# Substitutions in a minibinder against YafP

The binder covered a short stretch of strand and loop near the C-terminal end of the target, the putative N-acetyltransferase YafP from Rhodobacterales. This surface combined prolines and small nonpolar side chains with two adjacent arginines.

Target sequence: MDIRSYEAADAGALAQVFYAAVQIGAAEVFTKAQRDAWAPRPPTAEDWAKRLDRLETVVAHGATGPIGFMSVNLDDGDLDLAFVAPEERGTGVAAALYAVIEGRARSAGLRRLQCHASPMARRFFERAGWTVVRPNPVARRGVVLDNWVMEKQLV

Starting binder: DELLAFFRDVFQNGIYRDMSDAEVDELLRLLVEETAIYEELFERDPETYRDEFEFLQAAFQIAYMERERRRR

Computed backbone of the complex, before any changes:
Amino acid sequence: MDIRSYEAADAGALAQVFYAAVQIGAAEVFTKAQRDAWAPRPPTAEDWAKRLDRLETVVAHGATGPIGFMSVNLDDGDLDLAFVAPEERGTGVAAALYAVIEGRARSAGLRRLQCHASPMARRFFERAGWTVVRPNPVARRGVVLDNWVMEKQLV
Amino acid sequence: DELLAFFRDVFQNGIYRDMSDAEVDELLRLLVEETAIYEELFERDPETYRDEFEFLQAAFQIAYMERERRRR
Repeated sequence: MDIRSYEAADAGALAQVFYAAVQIGAAEVFTKAQRDAWAPRPPTAEDWAKRLDRLETVVAHGATGPIGFMSVNLDDGDLDLAFVAPEERGTGVAAALYAVIEGRARSAGLRRLQCHASPMARRFFERAGWTVVRPNPVARRGVVLDNWVMEKQLV
Repeated sequence: DELLAFFRDVFQNGIYRDMSDAEVDELLRLLVEETAIYEELFERDPETYRDEFEFLQAAFQIAYMERERRRR
């Protein structure tokens, strides 16, 4: 596994990682209707590149391509995206990605990180020393998705 | 929209706090449905529907947290 900065050529593969993480990886915590509401279809490479614009994104590369990524807005400390391929869950990929993201956030002078975490992301971030600030339920496409605002003080 | 006007009255005037548990459950159901309609409108025409969509999202969160408060 090799972690490096996002490049525009990665956008399509990362869109597929996102889609698989939601549709397959979140199946234990979300119904099919909830997963469809979150990720009805894989984003196009173009749309995903736009989504990642202005974000600091790091990508974990496995033997066959990208297996995970995390994205932070270094201007305000919002850790916007965190997804790992379902078959790589529990193998340390998220922890490795997060260590790089946190290091870059500290180097940028950020004092605090925040996120809007799904149930699975919340479990990971709690182990990484984050705390829940408040519930953040969202209504998407006719269903309710559980979510939480979480934060971590860096200083 | 009459339903949007109803929601604005309920949340701006705090009426949801006086509703029964059943009325809050119904309010939430209506908010989820209306939010989905405005999500689709917002996706097609963000400049026209941003304020309504953002209001509905906020209203949903207020009603949801009120129901959770009652369950504690």

Nothing was measured in a lab: every structure and outcome came from computation.

The 72-residue binder met the target with its second and third helices. Below, residues numbered above 72 belong to the target and all others to the binder. Each variant was made from, and compared with, the parent sequence, meaning the best design up to that point.

## p.Tyr64Met

Tyr64, in helix 3, lay against target Pro137. The predicted consequence of p.Tyr64Met was weakened binding. Methionine still reached Pro137 and Gln61 gained packing against Asn136, but Thr35 lost touch with Ala139. A flat aromatic ring probably suited the proline better than a flexible chain did.

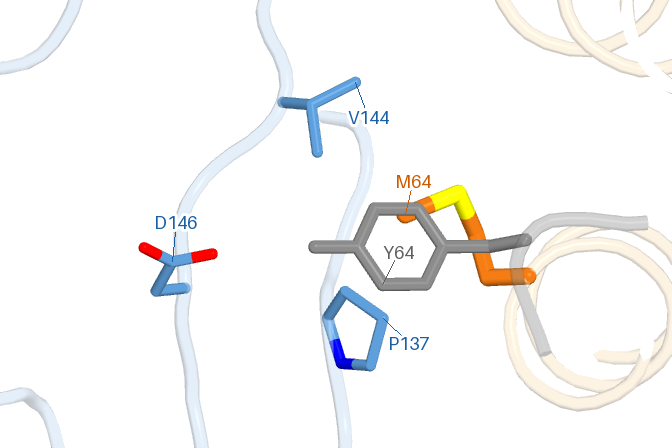
The p.Tyr64Met site near Pro137, Val144 and Asp146, with the old side chain gray, the new one orange and target residues blue. Here and below, any dashes link polar atoms that lie close in one sampled model; a bond that most other predictions lack is treated as absent in the text.

## p.Glu43Trp

Glu43, in helix 2, formed a salt bridge with target Arg141. With p.Glu43Trp in place, predicted binding fell. Tryptophan made no lasting target contact, so the charge pair was apparently given up for nothing.

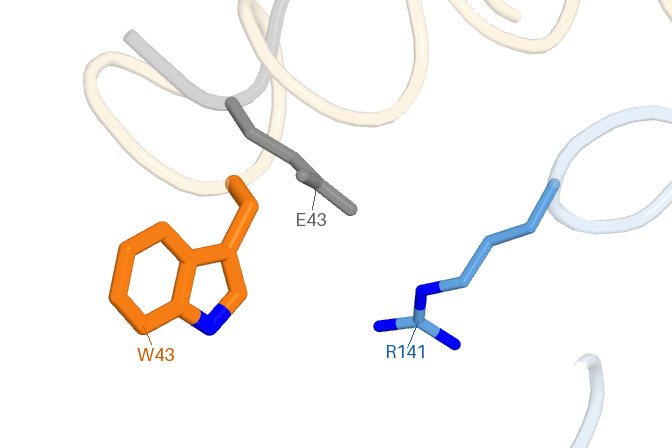
The p.Glu43Trp site beside target Arg141.

## p.Ala36Leu + p.Glu39Gln + p.Glu43Ser + p.Gln61Phe

Ala36 rested against target Arg141, and Glu43 paired with its charge. Glu39 made a salt bridge to Arg140 and a hydrogen bond to the Arg141 backbone, while Gln61 hydrogen-bonded to Asn136 and the Pro137 backbone. Modeling suggested that these substitutions greatly loosened binding. No reliable binding arrangement emerged. Removing both acids was a plausible cause, though none of the changes was isolated.

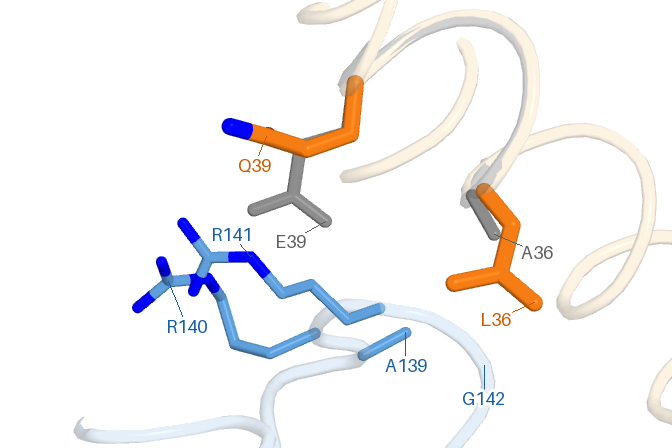
The p.Glu39Gln and p.Ala36Leu sites near target Ala139 to Gly142, overlaid on the parent's pose.

## p.Thr35Gln + p.Glu39Arg + p.Phe60Ile + p.Gln61Gly

Thr35 touched target Ala139, and Phe60 spanned Pro137, Val138, Ala139 and Val144. Glu39 and Gln61 supplied polar bonds. The prediction was a far worse binder, with no trustworthy placement on the target. Positive charge facing the arginines, a smaller side chain at 60 and a helix-weakening glycine could each have contributed.

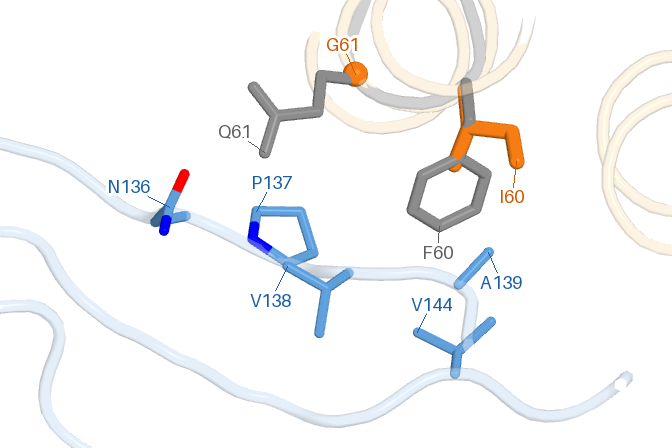
The p.Phe60Ile and p.Gln61Gly sites near target Asn136 to Ala139 and Val144, overlaid on the parent's pose.

## p.Val32Asn + p.Ala36Thr + p.Phe60Ile + p.Gln61Thr

Val32 contacted target Gly142 and Ala36 contacted Arg141, while Phe60 and Gln61 met the stretch around Pro137. This combination was expected to lower affinity sharply. The docking became uncertain, perhaps because nonpolar contacts on both helices were altered together.

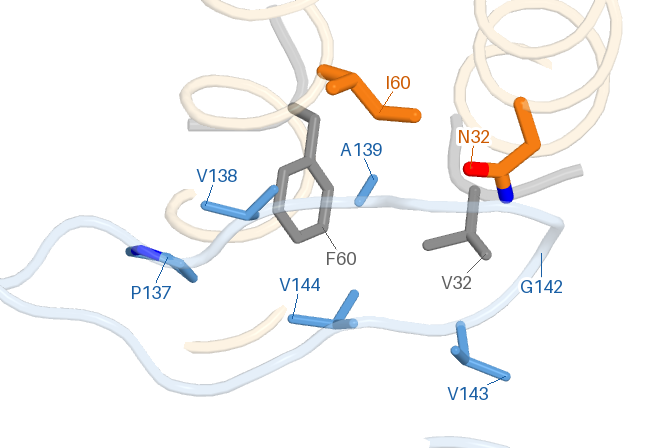
The p.Phe60Ile and p.Val32Asn sites near target Pro137 to Ala139 and Gly142 to Val144.

## p.Met65Phe

Met65, in helix 3, leaned on target Pro135. The computed consequence of p.Met65Phe was strengthened binding. Phenylalanine reached both Pro135 and Pro137, probably because its broad face could cover more of these rigid, nonpolar rings. This variant became the parent sequence.

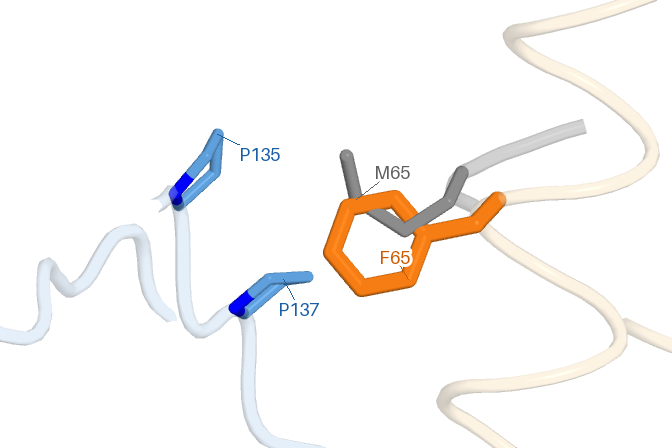
The p.Met65Phe site beside target Pro135 and Pro137.

## p.Asp9Arg

Asp9, in helix 1, had no persistent target contact. With p.Asp9Arg in place, modeled binding stayed about level. Arginine made no contact either, so the charge reversal was probably too remote to matter. It was not retained.

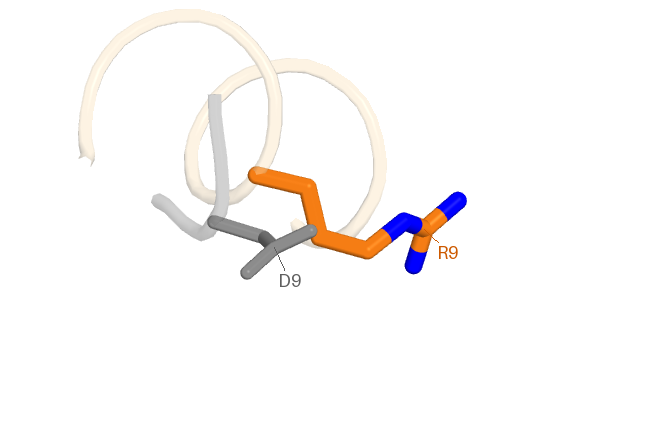
The p.Asp9Arg site, with no target residue close enough to draw.

## p.Leu30Gln + p.Glu34His + p.Thr35Val + p.Arg72Gln

Of these residues, only Thr35 consistently touched the target, at Ala139. The modeled complex suggested that the set tightened binding. Val35 kept that contact, the other three stayed off the interface, and the unchanged Gln57 gained a hydrogen bond to the Ala139 backbone. Valine resembles threonine without the hydroxyl and may have suited alanine's methyl group better, but its share could not be separated. All four substitutions entered the parent sequence.

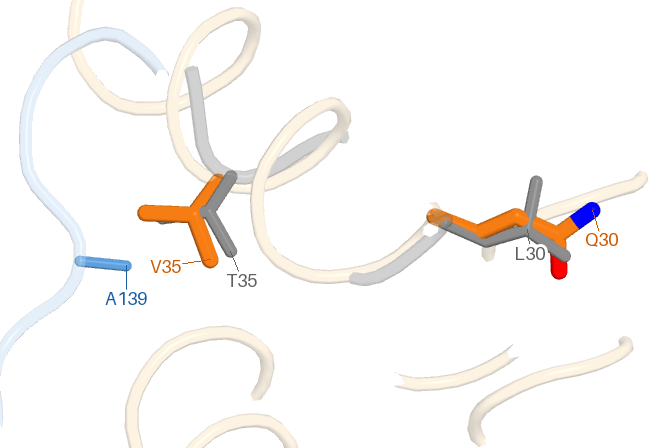
The p.Thr35Val and p.Leu30Gln sites, with target Ala139.

## p.Phe6Tyr

Phe6, in helix 1, lay outside the interface. For p.Phe6Tyr, essentially no change in binding was predicted. The added hydroxyl found no target partner, and the parent sequence was kept.

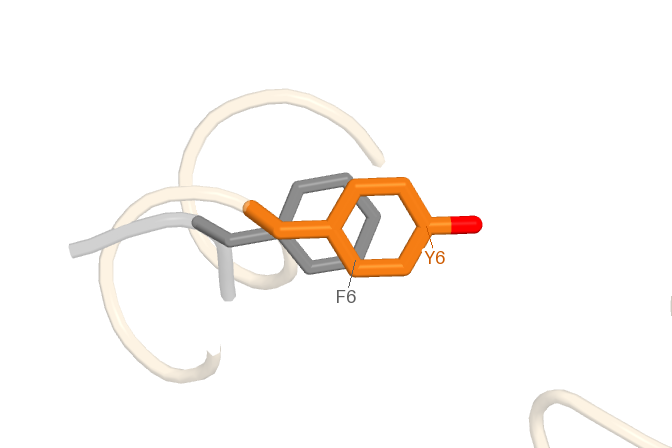
The p.Phe6Tyr site, with no target residue within drawing range.

## p.Arg71Gln

Arg71, at the end of helix 3, made no steady contact with the target. The substitution was expected to leave affinity about intact. Gln71 was equally uninvolved and was not carried forward.

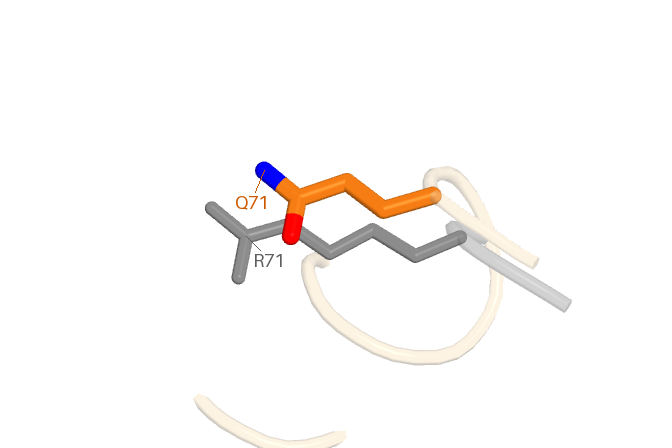
The p.Arg71Gln site, with no target residue near enough to show.

## p.Ala36Val + p.Glu39Tyr + p.Gln57Ala + p.Tyr64His

In this parent, Glu39 formed salt bridges with both target Arg140 and Arg141. Ala36 touched Arg141, Gln57 bonded to the Ala139 backbone, and Tyr64 met Pro137. The predicted consequence was severely weakened binding. No dependable complex was obtained. Losing both the acid and the glutamine's amide may have contributed, but blame could not be assigned.

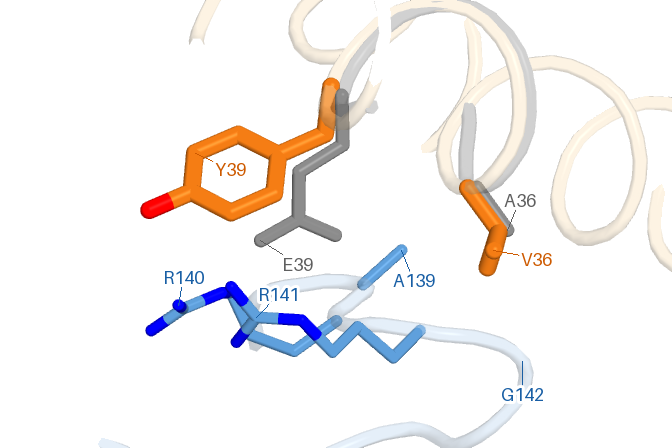
The p.Glu39Tyr and p.Ala36Val sites near target Ala139 to Gly142, overlaid on the parent's pose.

## p.Tyr64Glu

Tyr64 again started against target Pro137. With p.Tyr64Glu in place, predicted binding fell steeply. Glutamate still touched Pro137, but Phe65 lost both prolines and Gln57 lost its backbone bond. Like methionine, glutamate lacked the ring, and its charge was probably an added burden beside a nonpolar proline and the nearby target Asp146.

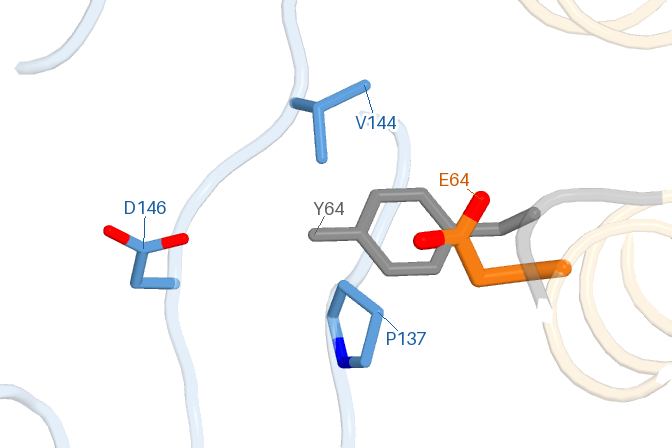
The p.Tyr64Glu site near target Pro137, Val144 and Asp146.

## p.Phe65Tyr

Phe65 covered target Pro135 and Pro137. The modeled complex suggested that p.Phe65Tyr loosened binding. Tyrosine kept both contacts and even added a hydrogen bond to the Pro135 backbone, so the contacts alone did not explain the decline. Possibly the hydroxyl cost more in crowding or lost hydration than its bond repaid.

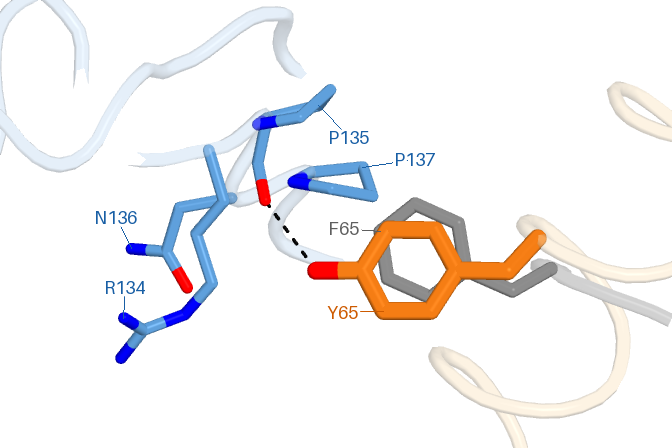
The p.Phe65Tyr site beside target Arg134 to Pro137.

## p.Asp18Arg + p.Asp45Asn + p.Ala58Ser + p.Gln72Arg

Ala58 sat in helix 3 and the other three in loops, none in lasting contact with the target. The prediction was little or no change in binding. The replacements also stayed clear, which probably explained why the shift in charge was tolerated. The parent sequence stood.

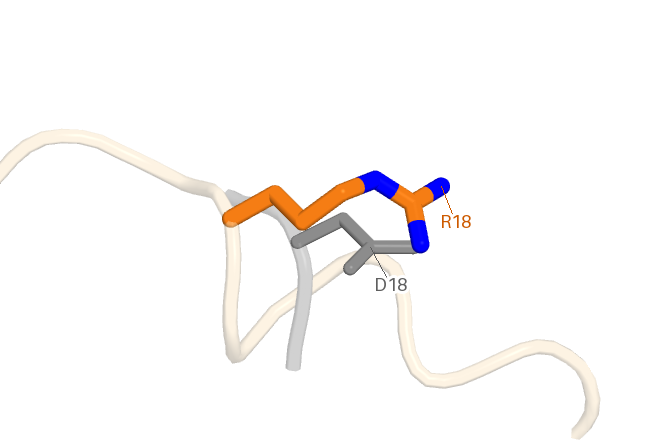
The p.Asp18Arg site, with no target residue close enough to draw.

## p.Glu43Tyr

Glu43 still paired with target Arg141. The substitution was expected to lower affinity. Tyrosine found no stable contact, and Gln57 lost its bond to Ala139. Aromatic rings can stack with arginine, but neither tyrosine nor tryptophan did so here, suggesting that the negative charge was what counted.

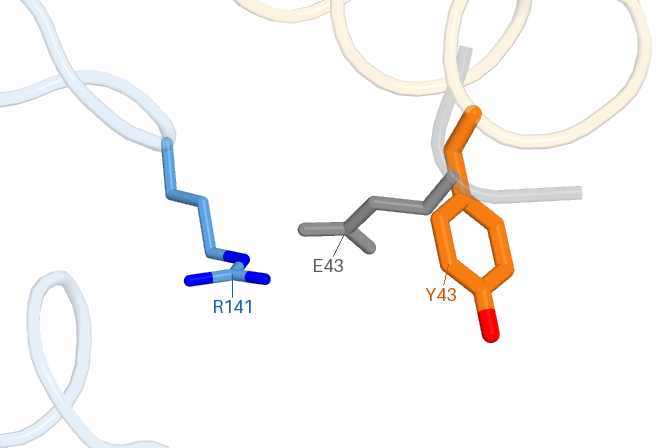
The p.Glu43Tyr site beside target Arg141.

## p.Phe65Trp

Phe65 lay across the target's Pro135 and Pro137. The computed consequence of p.Phe65Trp was greatly weakened binding. Tryptophan touched the same prolines, leaving no lost contact to account for the drop. Alongside methionine and tyrosine, this hinted at a site that favored a ring but fitted nothing larger than phenylalanine's.

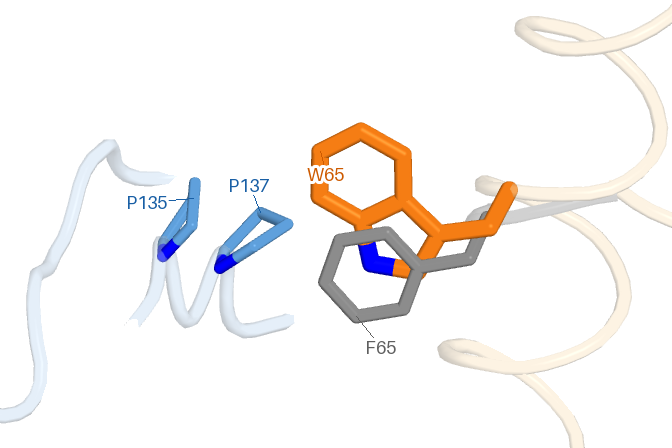
The p.Phe65Trp site beside target Pro135 and Pro137.

## p.Val32Gln + p.Gln57Phe + p.Phe60Val + p.Gln61Met

Val32 now touched target Gly142 and Val143, Phe60 covered its nonpolar patch, and the two glutamines hydrogen-bonded to Asn136 and the target backbone. With these substitutions in place, predicted binding fell heavily. The binder could not be placed with confidence. Removing both amides while shrinking residue 60 was a likely cause, although the effects were inseparable.

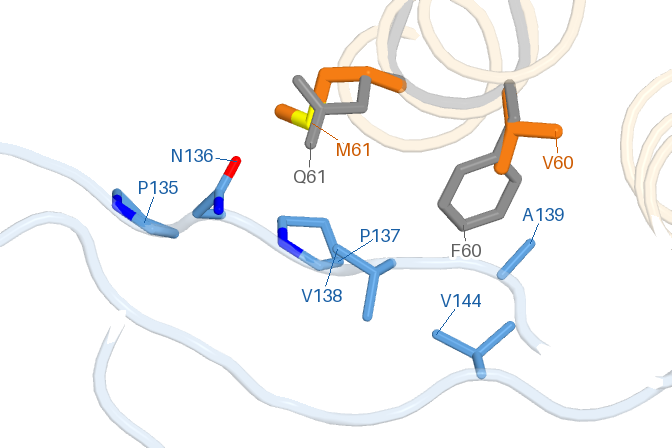
The p.Phe60Val and p.Gln61Met sites near target Pro135 to Ala139 and Val144, overlaid on the parent's pose.

## p.Val32Thr + p.Glu39Ala + p.Glu43Ile + p.Phe65Trp

Val32 met target Gly142 and Val143, the glutamates held the arginines, and Phe65 covered the prolines. Modeling suggested much looser binding. No credible docking remained. Tryptophan at 65 had been very costly alone, and losing both acids probably compounded the problem.

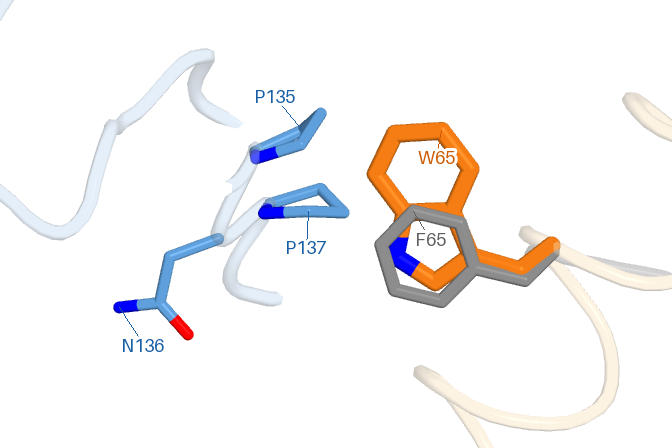
The p.Phe65Trp site near target Pro135, Asn136 and Pro137, overlaid on the parent's pose.

## p.Glu39His

Glu39 lay against both target arginines, paired with their charges and bonded to the Arg141 backbone. For p.Glu39His, the prediction was a far worse binder. Histidine only grazed Arg140, the binder shifted on the target, and Gln57 lost its bond to Ala139. A mostly neutral ring apparently could not replace a carboxylate that helped position the whole binder.

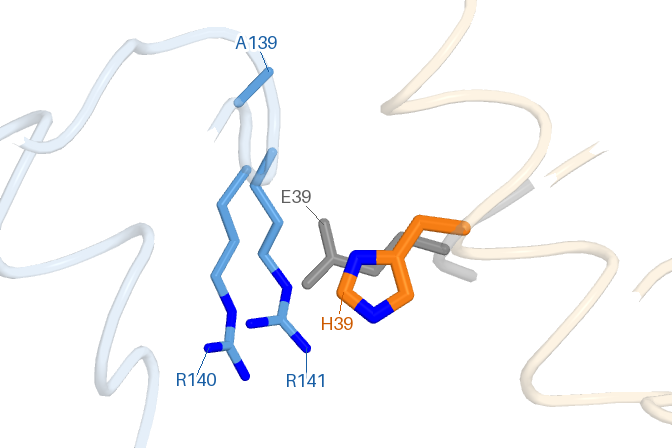
The p.Glu39His site near target Ala139, Arg140 and Arg141.

## The final design

The best design carried p.Leu30Gln + p.Glu34His + p.Thr35Val + p.Met65Phe + p.Arg72Gln. It was predicted to bind better than the starting design, with a confidently modeled interface.

Final binder: DELLAFFRDVFQNGIYRDMSDAEVDELLRQLVEHVAIYEELFERDPETYRDEFEFLQAAFQIAYFERERRRQ

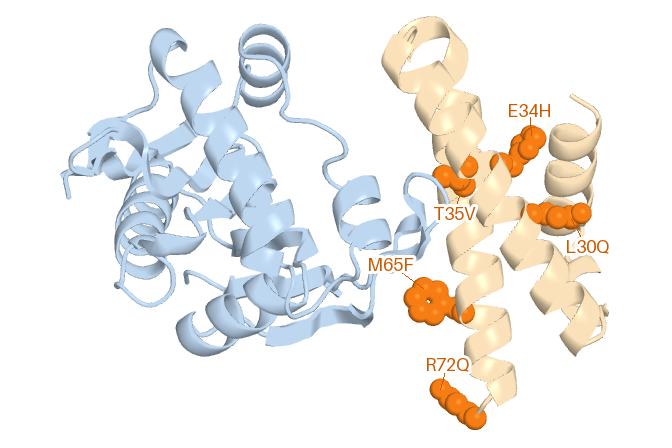
The whole final complex, with the target pale blue, the binder pale orange and side chains differing from the start as orange spheres.

## What the predictions favored

On helix 2, the predictions favored glutamates at 39 and 43, facing target Arg140 and Arg141. Replacing Glu39 alone was the more costly change. Small nonpolar residues completed this side: Val32 against Gly142 and Val143, Val35 against Ala139, and Ala36 against Arg141.

On helix 3, they favored aromatic rings over the target's prolines, with tyrosine at 64 and phenylalanine at 65. Phe60 covered Pro137, Val138, Ala139 and Val144, while Gln57 and Gln61 hydrogen-bonded to the target backbone and Asn136. Positions 32, 35, 36, 57, 60 and 61 were changed only in groups, so their individual preferences remained less certain.

The predictions argued against removing either acid, putting methionine or glutamate at 64, enlarging the ring at 65, or replacing several contact residues at once. Substitutions confined to positions outside the interface made little predicted difference.